A phenylalanine sits in a loop of the competence protein TfoX from Anaerolineae, in a site that also holds methionines, lysines and an arginine. This mixture of greasy and positively charged side chains is the surface facing an 82-residue minibinder. All structures here are modelled, so every effect on binding should be read as a prediction and not a measurement.

Target sequence, which may be one domain of the protein: MGTKGDKLTDASAASAEKLQGSLSHLGDIRIRKMFGGHGVFNEDKMFALVDSEGGIFFKADNTNKKLFEEAGSSKHSKMPYYQVPDEVLGDENILKKWAQASILVSSNTK

Starting binder sequence: EEYVLDVTVGKTDYTVLPVQDGDTVTIMVQNDKNPDKPIFKVEVDANKVDLDKLAEAVKEGKPYKIETKNGEIDFNLKNLLQ

A model of the two together, with the target as the first chain:
């Protein structure tokens, strides 16, 4: 048997709530539990996801994916979401900038 | 083209998420009461799926035919619940 319920599911929720708090000044940031983790939305568009282990991934296309590639970020499965580096997560100004780019990516879909 | 589609069948709510990345569309379905385990996941060629028509079919509760390498499947939430 694994752990004593050491809150692996809590890791996803904790990361999602922390991200929501860090980005709250960008507008209405909503969290929805889905697919083993959480989807993170602005104006009903998903721009980020948090996996079951608390890893945070931002949506990217050709306009912003270079930021993630240069950081060596992992892609979430075959989906256009790339892991946000720890150094970005620790800097609110940089995090806001990366989040705004991903929000723009999500809003440019039809 | 990213659609987070909420569908109710009977008393149960489902979420359908079709996500395109380049040449691949990944379609996932969950029962909202058990979001930890998706009940359906398929990856298909983006040239063989129309996301607008898929979303319309899902919202209307109609089947949508998806062409895969191994043949055609009928994507329909009612069939997934069987």
């Amino acid at each position: 048997m694994g752990t004593k319920g050491d809150k692996l599911t809590d890791a996803s929720a904790a990361s999602a709530e922390k991200l929501q708090g860090s980005l709250s000044h960008l507008g209405d940031i909503r969290i929805r539990k889905m697919f083993g983790g959480h989807g993170v939305f602005n104006e009903d568009k998903m721009f980020a996801l948090v996996d079951s282990e608390g890893g945070i991934f931002f949506k990217a296309d050709n306009t912003n994916k270079k930021l993630f590639e240069e950081a060596g970020s992992s892609k979430h499965s075959k989906m256009p979401y790339y892991q946000v580096p720890d150094e970005v997560l620790g800097d609110e100004n940089i995090l806001k900038k990366w989040a705004q780019a991903s929000i723009l990516v999500s809003s440019n879909t039809k | 083209e990213e659609y987070v589609l909420d569908v109710t069948v009977g008393k149960t709510d489902y979420t359908v998420l079709p996500v395109q990345d380049g040449d691949t569309v990944t379609i996932m379905v969950q029962n909202d009461k058990n979001p930890d385990k998706p009940i359906f996941k398929v990856e298909v060629d983006a040239n063989k799926v129309d996301l607008d028509k898929l979303a319309e079919a899902v919202k209307e509760g109609k089947p949508y035919k998806i062409e895969t390498k191994n043949g055609e499947i009928d994507f329909n939430l009612k069939n997934l619940l069987q």

The phenylalanine is target Phe35, and the binder approaches it and its neighbours with a set of strands and a loop. Each variant is made from the parent sequence, meaning the best design so far, and is compared with it.

## Variant 1: Leu17Ile

Binder Leu17, in the second strand, rests against target Phe35. With Leu17Ile, computed binding goes down sharply, and the binder no longer has a reliable placement on the target. Isoleucine is the same size as leucine but branches closer to the backbone, so shape may matter here as well as hydrophobicity.

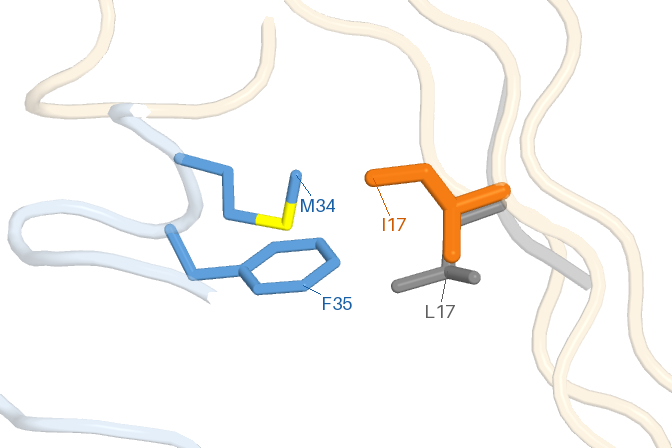
Leu17Ile near target Met34 and Phe35, with the old side chain in gray, the new one in orange and target residues in blue. In every panel, a dashed line is a polar contact in that particular model; some don't hold up in repeat predictions, and the text doesn't count them.

## Variant 2: Gln20Phe

Gln20Phe puts an aromatic ring on the binder's second strand, where the glutamine only grazes target Pro80. The mutation is predicted to be very damaging. No convincing complex forms in the model, and the loss of so faint a contact does little to explain why.

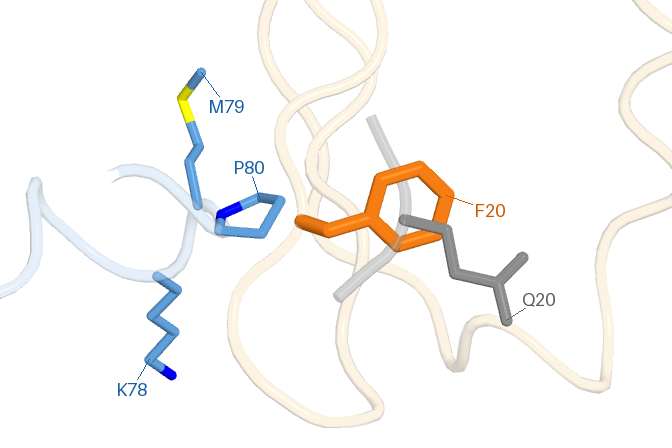
Gln20Phe, superimposed on the parent's pose, beside target Lys78, Met79 and Pro80.

## Variant 3: Glu43Asp

In the fourth strand, binder Glu43 lies against target Lys78 and forms a salt bridge with it. Glu43Asp, which keeps the charge on a side chain one carbon shorter, underperforms badly in silico. The binding arrangement becomes uncertain, possibly because aspartate cannot reach the lysine as comfortably.

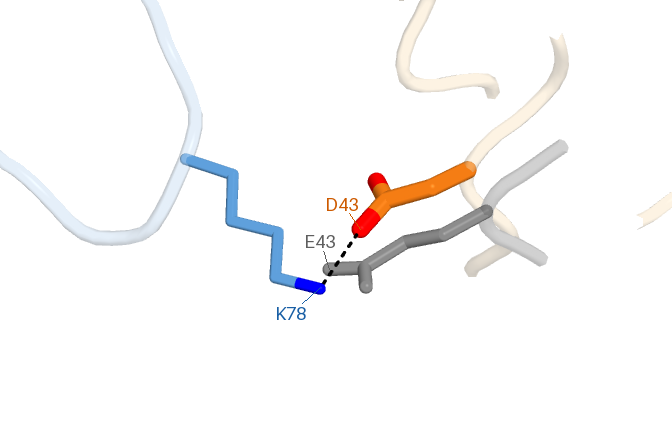
Glu43Asp shown with target Lys78.

## Variant 4: Met28Val

Binder Met28, in the third strand, touches both Phe35 and Met79 of the target. The Met28Val variant is predicted to bind far more weakly and has no dependable pose. Valine generally suits strands, but its short, branched side chain probably cannot fill the space that a long, flexible methionine occupies.

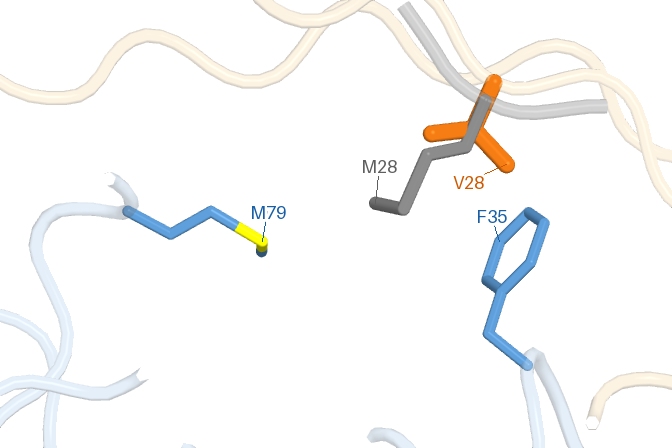
Met28Val, overlaid on the parent's pose, with target Phe35 and Met79.

## Variant 5: Asp36Asn and Ile66Leu

Asp36Asn neutralizes a binder loop residue that brushes target Lys33 and Gly36, while Ile66Leu alters a fifth-strand residue with no lasting target contact. Together they are predicted to be very harmful. The complex is left poorly defined, and this variant alone cannot show which mutation is responsible.

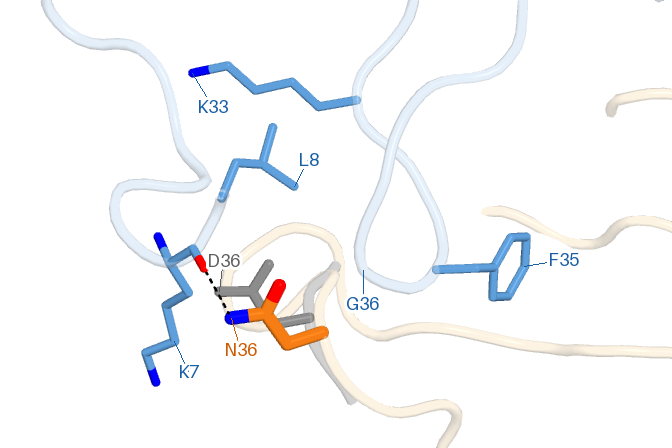
Asp36Asn with target Lys7, Leu8, Lys33, Phe35 and Gly36.

## Variant 6: Glu56Lys

Glu56Lys reverses a charge in the binder's first helix, at a position that does not consistently touch the target. Computed binding falls steeply, so the starting design remains the parent sequence.

No trustworthy pose emerges, and direct contacts offer no explanation. If a change outside the interface can do this, the starting complex may be only marginally defined, which is a reason to hold the preceding chemical explanations loosely.

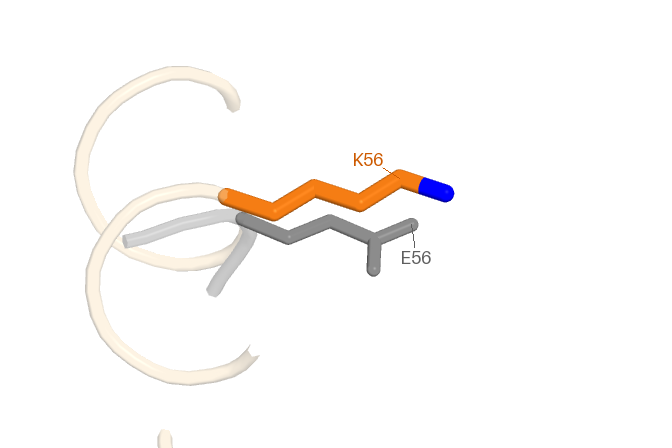
Glu56Lys, with no target residue near enough to be drawn.

## Variant 7: Ala55Val

Binder Ala55, in the same helix, also lacks a stable target contact. Ala55Val enlarges it, and the variant is predicted to bind more tightly, becoming the new parent sequence.

The valine does not engage the target either. Elsewhere, binder Asp36 gains a backbone-to-backbone hydrogen bond with target Gly36, and binder Met28 loses touch with target Met79. The extra bulk may adjust the binder's own packing and, through it, the way the binding face is presented.

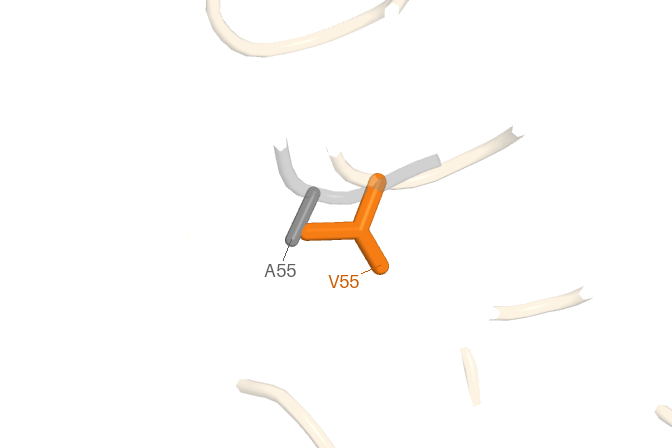
Ala55Val, with no target residue within drawing range.

## Variant 8: Asp36Asn

Asp36Asn now appears alone, at a binder loop position whose backbone hydrogen-bonds to that of target Gly36. It is predicted to be tolerated, with essentially no change in binding, and is not carried forward.

Asparagine keeps the hydrogen bond, which does not involve the side chain. This casts suspicion on Ile66Leu, or on the combination, in variant 5, although the parent sequence differs between the two.

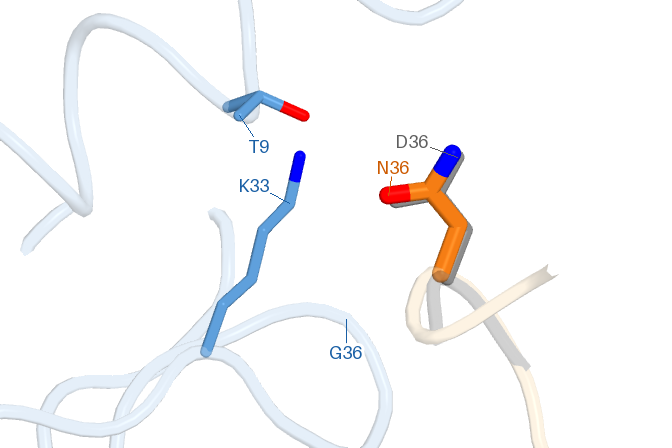
Asp36Asn beside target Thr9, Lys33 and Gly36.

## Variant 9: Leu81Asn

Leu81Asn makes a greasy residue polar in the binder's second helix, where the leucine has no persistent contact with the target. The variant outperforms the parent sequence in silico, and the mutation is kept alongside Ala55Val. Asparagine likewise stays out of the interface, so the benefit is presumably indirect and the contacts do not account for it.

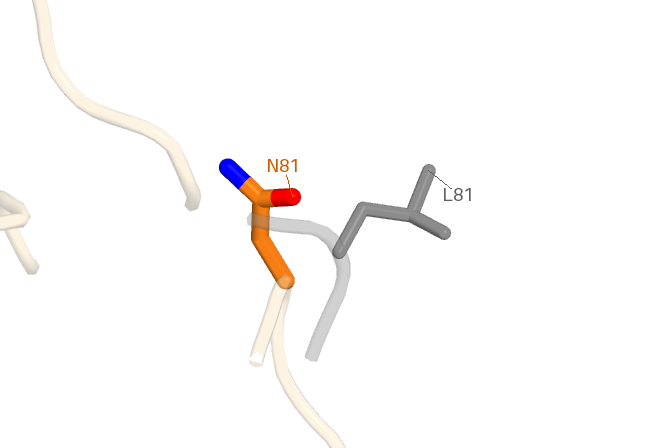
Leu81Asn, with no target residue close enough to appear.

## Variant 10: Pro38Ala and Lys62Arg

Both mutations fall in binder loops. Pro38Ala replaces a proline that leans on target Phe35, and Lys62Arg exchanges basic residues at a position without a regular target partner. The pair is predicted to be advantageous, and both enter the parent sequence.

Ala38 still meets Phe35, while Arg62 finds no steady partner. The proline ring thus seems dispensable for this contact, and removing it might let the loop settle differently, but neither mutation can be credited separately.

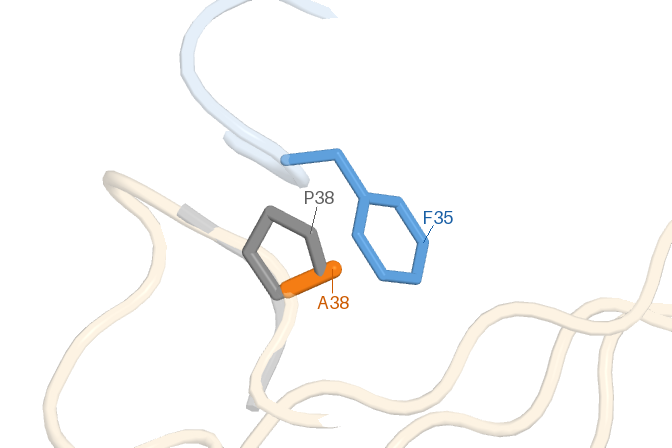
Pro38Ala next to target Phe35.

## Variant 11: Asp36Asn and Lys65Leu

In the current parent sequence, binder Asp36 has a salt bridge to target Lys33 as well as its backbone bond to Gly36. Asp36Asn comes here with Lys65Leu, at a fifth-strand position outside the interface. Computed binding stays about level, and neither mutation is retained.

Asn36 gives up both interactions and lies against target Gly5, while Leu65 remains uninvolved. Either the lost interactions contribute little, or the changes offset each other.

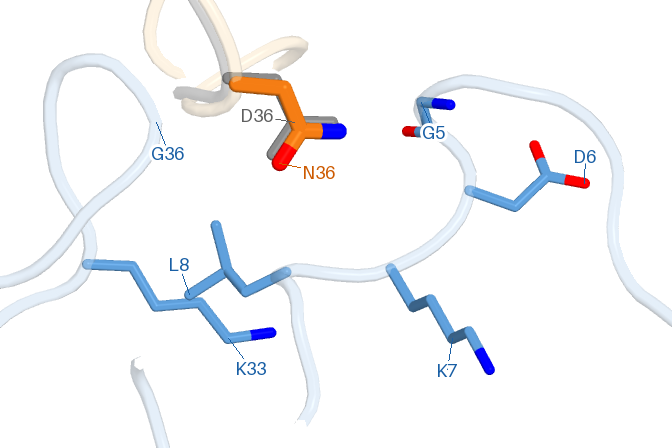
Asp36Asn with target Gly5, Asp6, Lys7, Leu8, Lys33 and Gly36.

## Variant 12: Asp36Asn

Made alone in the same parent sequence, Asp36Asn isolates the binder residue linked to target Lys33 and Gly36. The mutation is predicted to be harmless but brings no gain, so aspartate stays.

Asn36 only skims target Thr9, Lys33, Phe35 and Gly36. The salt bridge and backbone bond disappear with no second mutation to compensate, suggesting that neither carries much weight. An interaction that is visible in a model is not necessarily an important one.

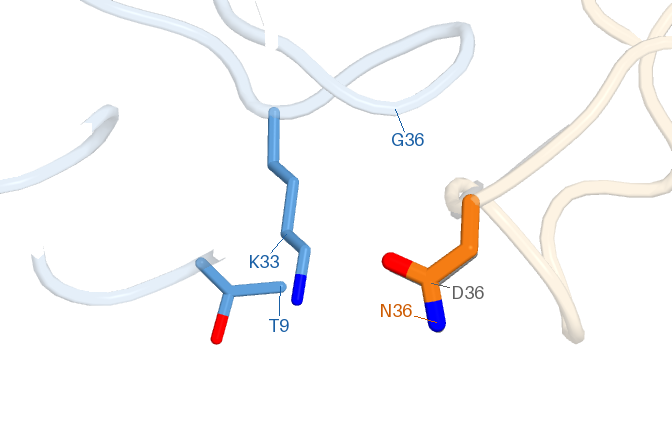
Asp36Asn in the neighbourhood of target Thr9, Lys33 and Gly36.

## Variant 13: Asp6Asn

Asp6Asn makes the same chemical change in the first strand, where binder Asp6 forms a salt bridge with target Arg32. This variant is predicted to bind more weakly and is set aside.

Asn6 hydrogen-bonds to the arginine, which also gains packing from binder Thr15 and a salt bridge from binder Asp32. These apparently do not replace the original charge pair. Compared with position 36, this suggests that the value of an acid depends on where it sits.

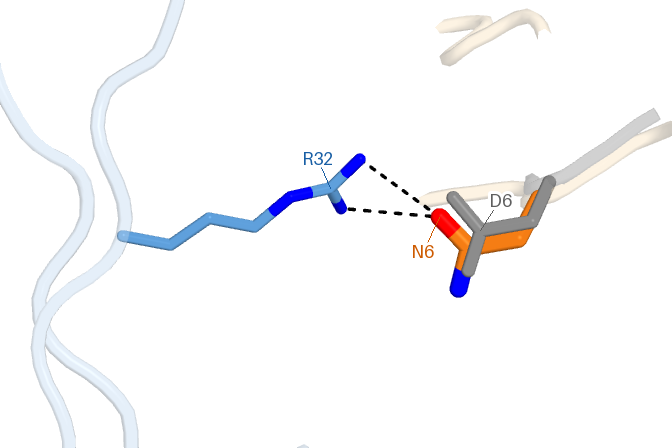
Asp6Asn alongside target Arg32.

## Variant 14: Val4Tyr

Binder Val4, also in the first strand, makes a hydrophobic contact with target Phe41. Val4Tyr is predicted to be highly damaging.

The tyrosine still touches Phe41, extends to target Met34 and Arg32, and hydrogen-bonds to the arginine. Binder Asp32 again pairs with that arginine. The added contacts do not explain the loss, but a large ring may crowd the site or disturb the way Arg32 is held.

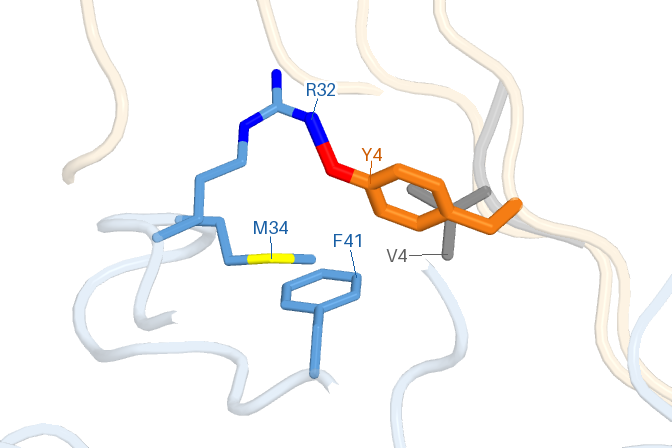
Val4Tyr among target Arg32, Met34 and Phe41.

## Variant 15: Glu2Lys

Near the start of the first strand, binder Glu2 nestles against target Lys59 and Tyr81, forming a salt bridge with the former and a hydrogen bond with the latter. Glu2Lys sends computed binding far down.

Lys2 holds no stable contact with the target. Binder Asp36 also loses its backbone bond to target Gly36, while binder Val4 picks up target Met46. The likely cause is that lysine can neither pair with Lys59 nor accept a hydrogen bond from Tyr81.

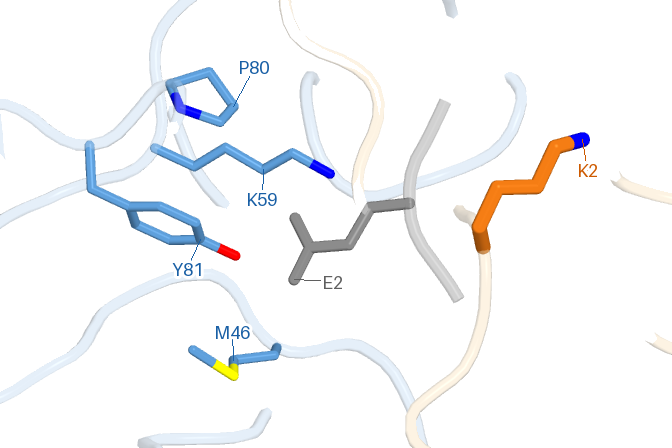
Glu2Lys with target Met46, Lys59, Pro80 and Tyr81.

## Variant 16: Asp21Lys

Binder Asp21, in the second strand, forms a salt bridge with target Lys75 and lies along Lys78, Met79 and Pro80. The Asp21Lys variant underperforms in silico by a wide margin.

Lys21 touches target Lys75, Met79 and Pro80 and hydrogen-bonds to Tyr82, but its positive charge is now close to that of Lys75. Binder Val19 and Thr24 lose contact with target Met79 and Lys78, respectively. Turning attraction into repulsion probably costs more than the new hydrogen bond returns.

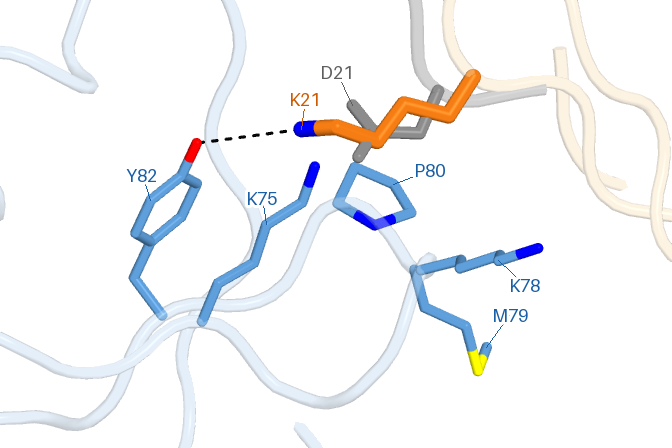
Asp21Lys beside target Lys75, Lys78, Met79, Pro80 and Tyr82.

## Variant 17: Leu17Lys

Binder Leu17 now contacts target Met79 as well as Phe35. Leu17Lys is predicted to be severely harmful, and the binder finds no well-defined position. Burying a charge between nonpolar side chains is probably costly. Taken with Leu17Ile, the result suggests that this position needs both leucine's greasiness and its shape.

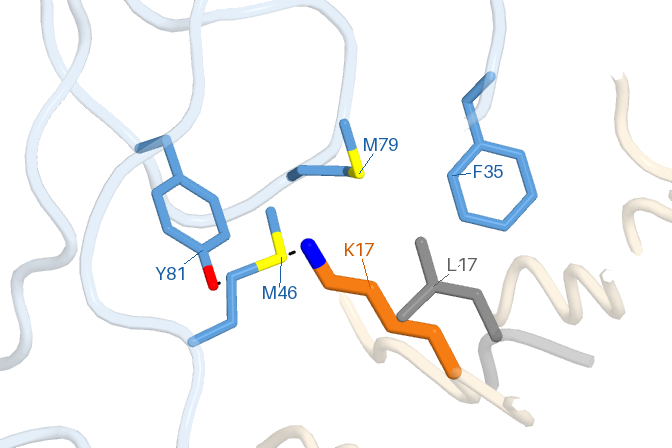
Leu17Lys with target Phe35, Met46, Met79 and Tyr81.

## Variant 18: Thr15Trp and Met28His

Thr15Trp enlarges a second-strand binder residue that hydrogen-bonds to target Arg32 and touches Phe35. Met28His puts a polar ring in place of another Phe35 partner. The double variant is predicted to bind much more weakly, and the parent sequence stands.

There is no reliable complex to inspect. Excess bulk at position 15, the loss of its hydroxyl, or polarity at position 28 could each contribute, and their effects cannot be separated.

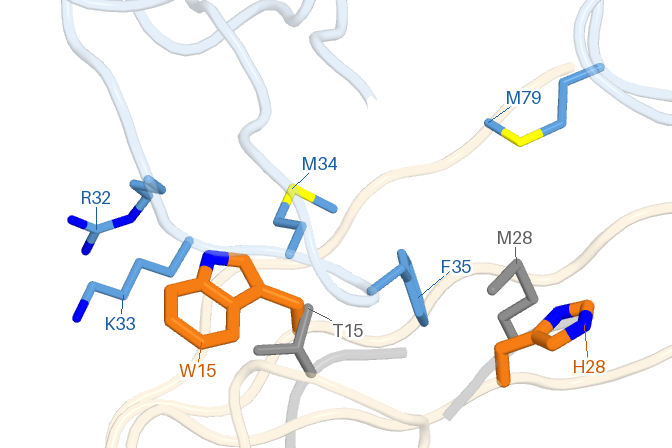
Thr15Trp and Met28His with target Arg32, Lys33, Met34, Phe35 and Met79.

## What the target wants from a binder

The best design overall is variant 10, which carries Pro38Ala, Ala55Val, Lys62Arg and Leu81Asn. It is predicted to bind much more tightly than the starting design, and its interface is modelled with confidence.

Final binder sequence: EEYVLDVTVGKTDYTVLPVQDGDTVTIMVQNDKNPDKAIFKVEVDANKVDLDKLVEAVKEGRPYKIETKNGEIDFNLKNLNQ

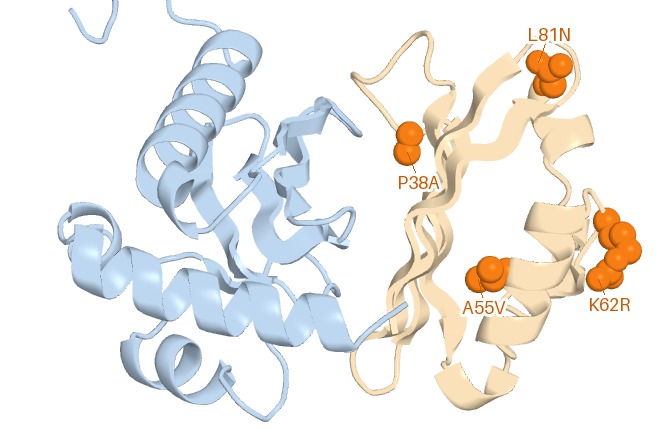
The whole final complex, with the target in pale blue, the binder in pale orange and the side chains that differ from the start as orange spheres.

The predictions favor a closely fitted, largely nonpolar cradle for target Phe35. Binder Leu17 and Met28 form it with Thr15, Ala38 and Gln30, while Gln30 and Pro35 hydrogen-bond to the backbone of the target loop. Binder Leu17 and Val19 extend the packing to target Met79, and a compact valine at binder position 4 suits target Phe41.

Around this patch, they favor acids facing the target's basic residues: binder Glu2 at Lys59 and Tyr81, Asp6 at Arg32, and Asp21 at Lys75. Glutamate is preferred to aspartate at binder position 43 in the starting design, although in the final model it touches target Lys78 without a salt bridge. Binder position 36 accepts either aspartate or asparagine. Outside the interface, Val55 and Asn81 are predicted to help indirectly, and Arg62 is supported only in combination with Ala38.

The predictions argue against lysine at binder positions 2, 17 and 21, a neutral amide at 6, and large aromatic rings at 4 and 20. They also disfavor isoleucine at 17, valine at 28, the Trp15 and His28 pair and, for reasons the contacts leave open, lysine at 56. The favored binder keeps its fit around Phe35 and its strand acids paired with the target's positive charges.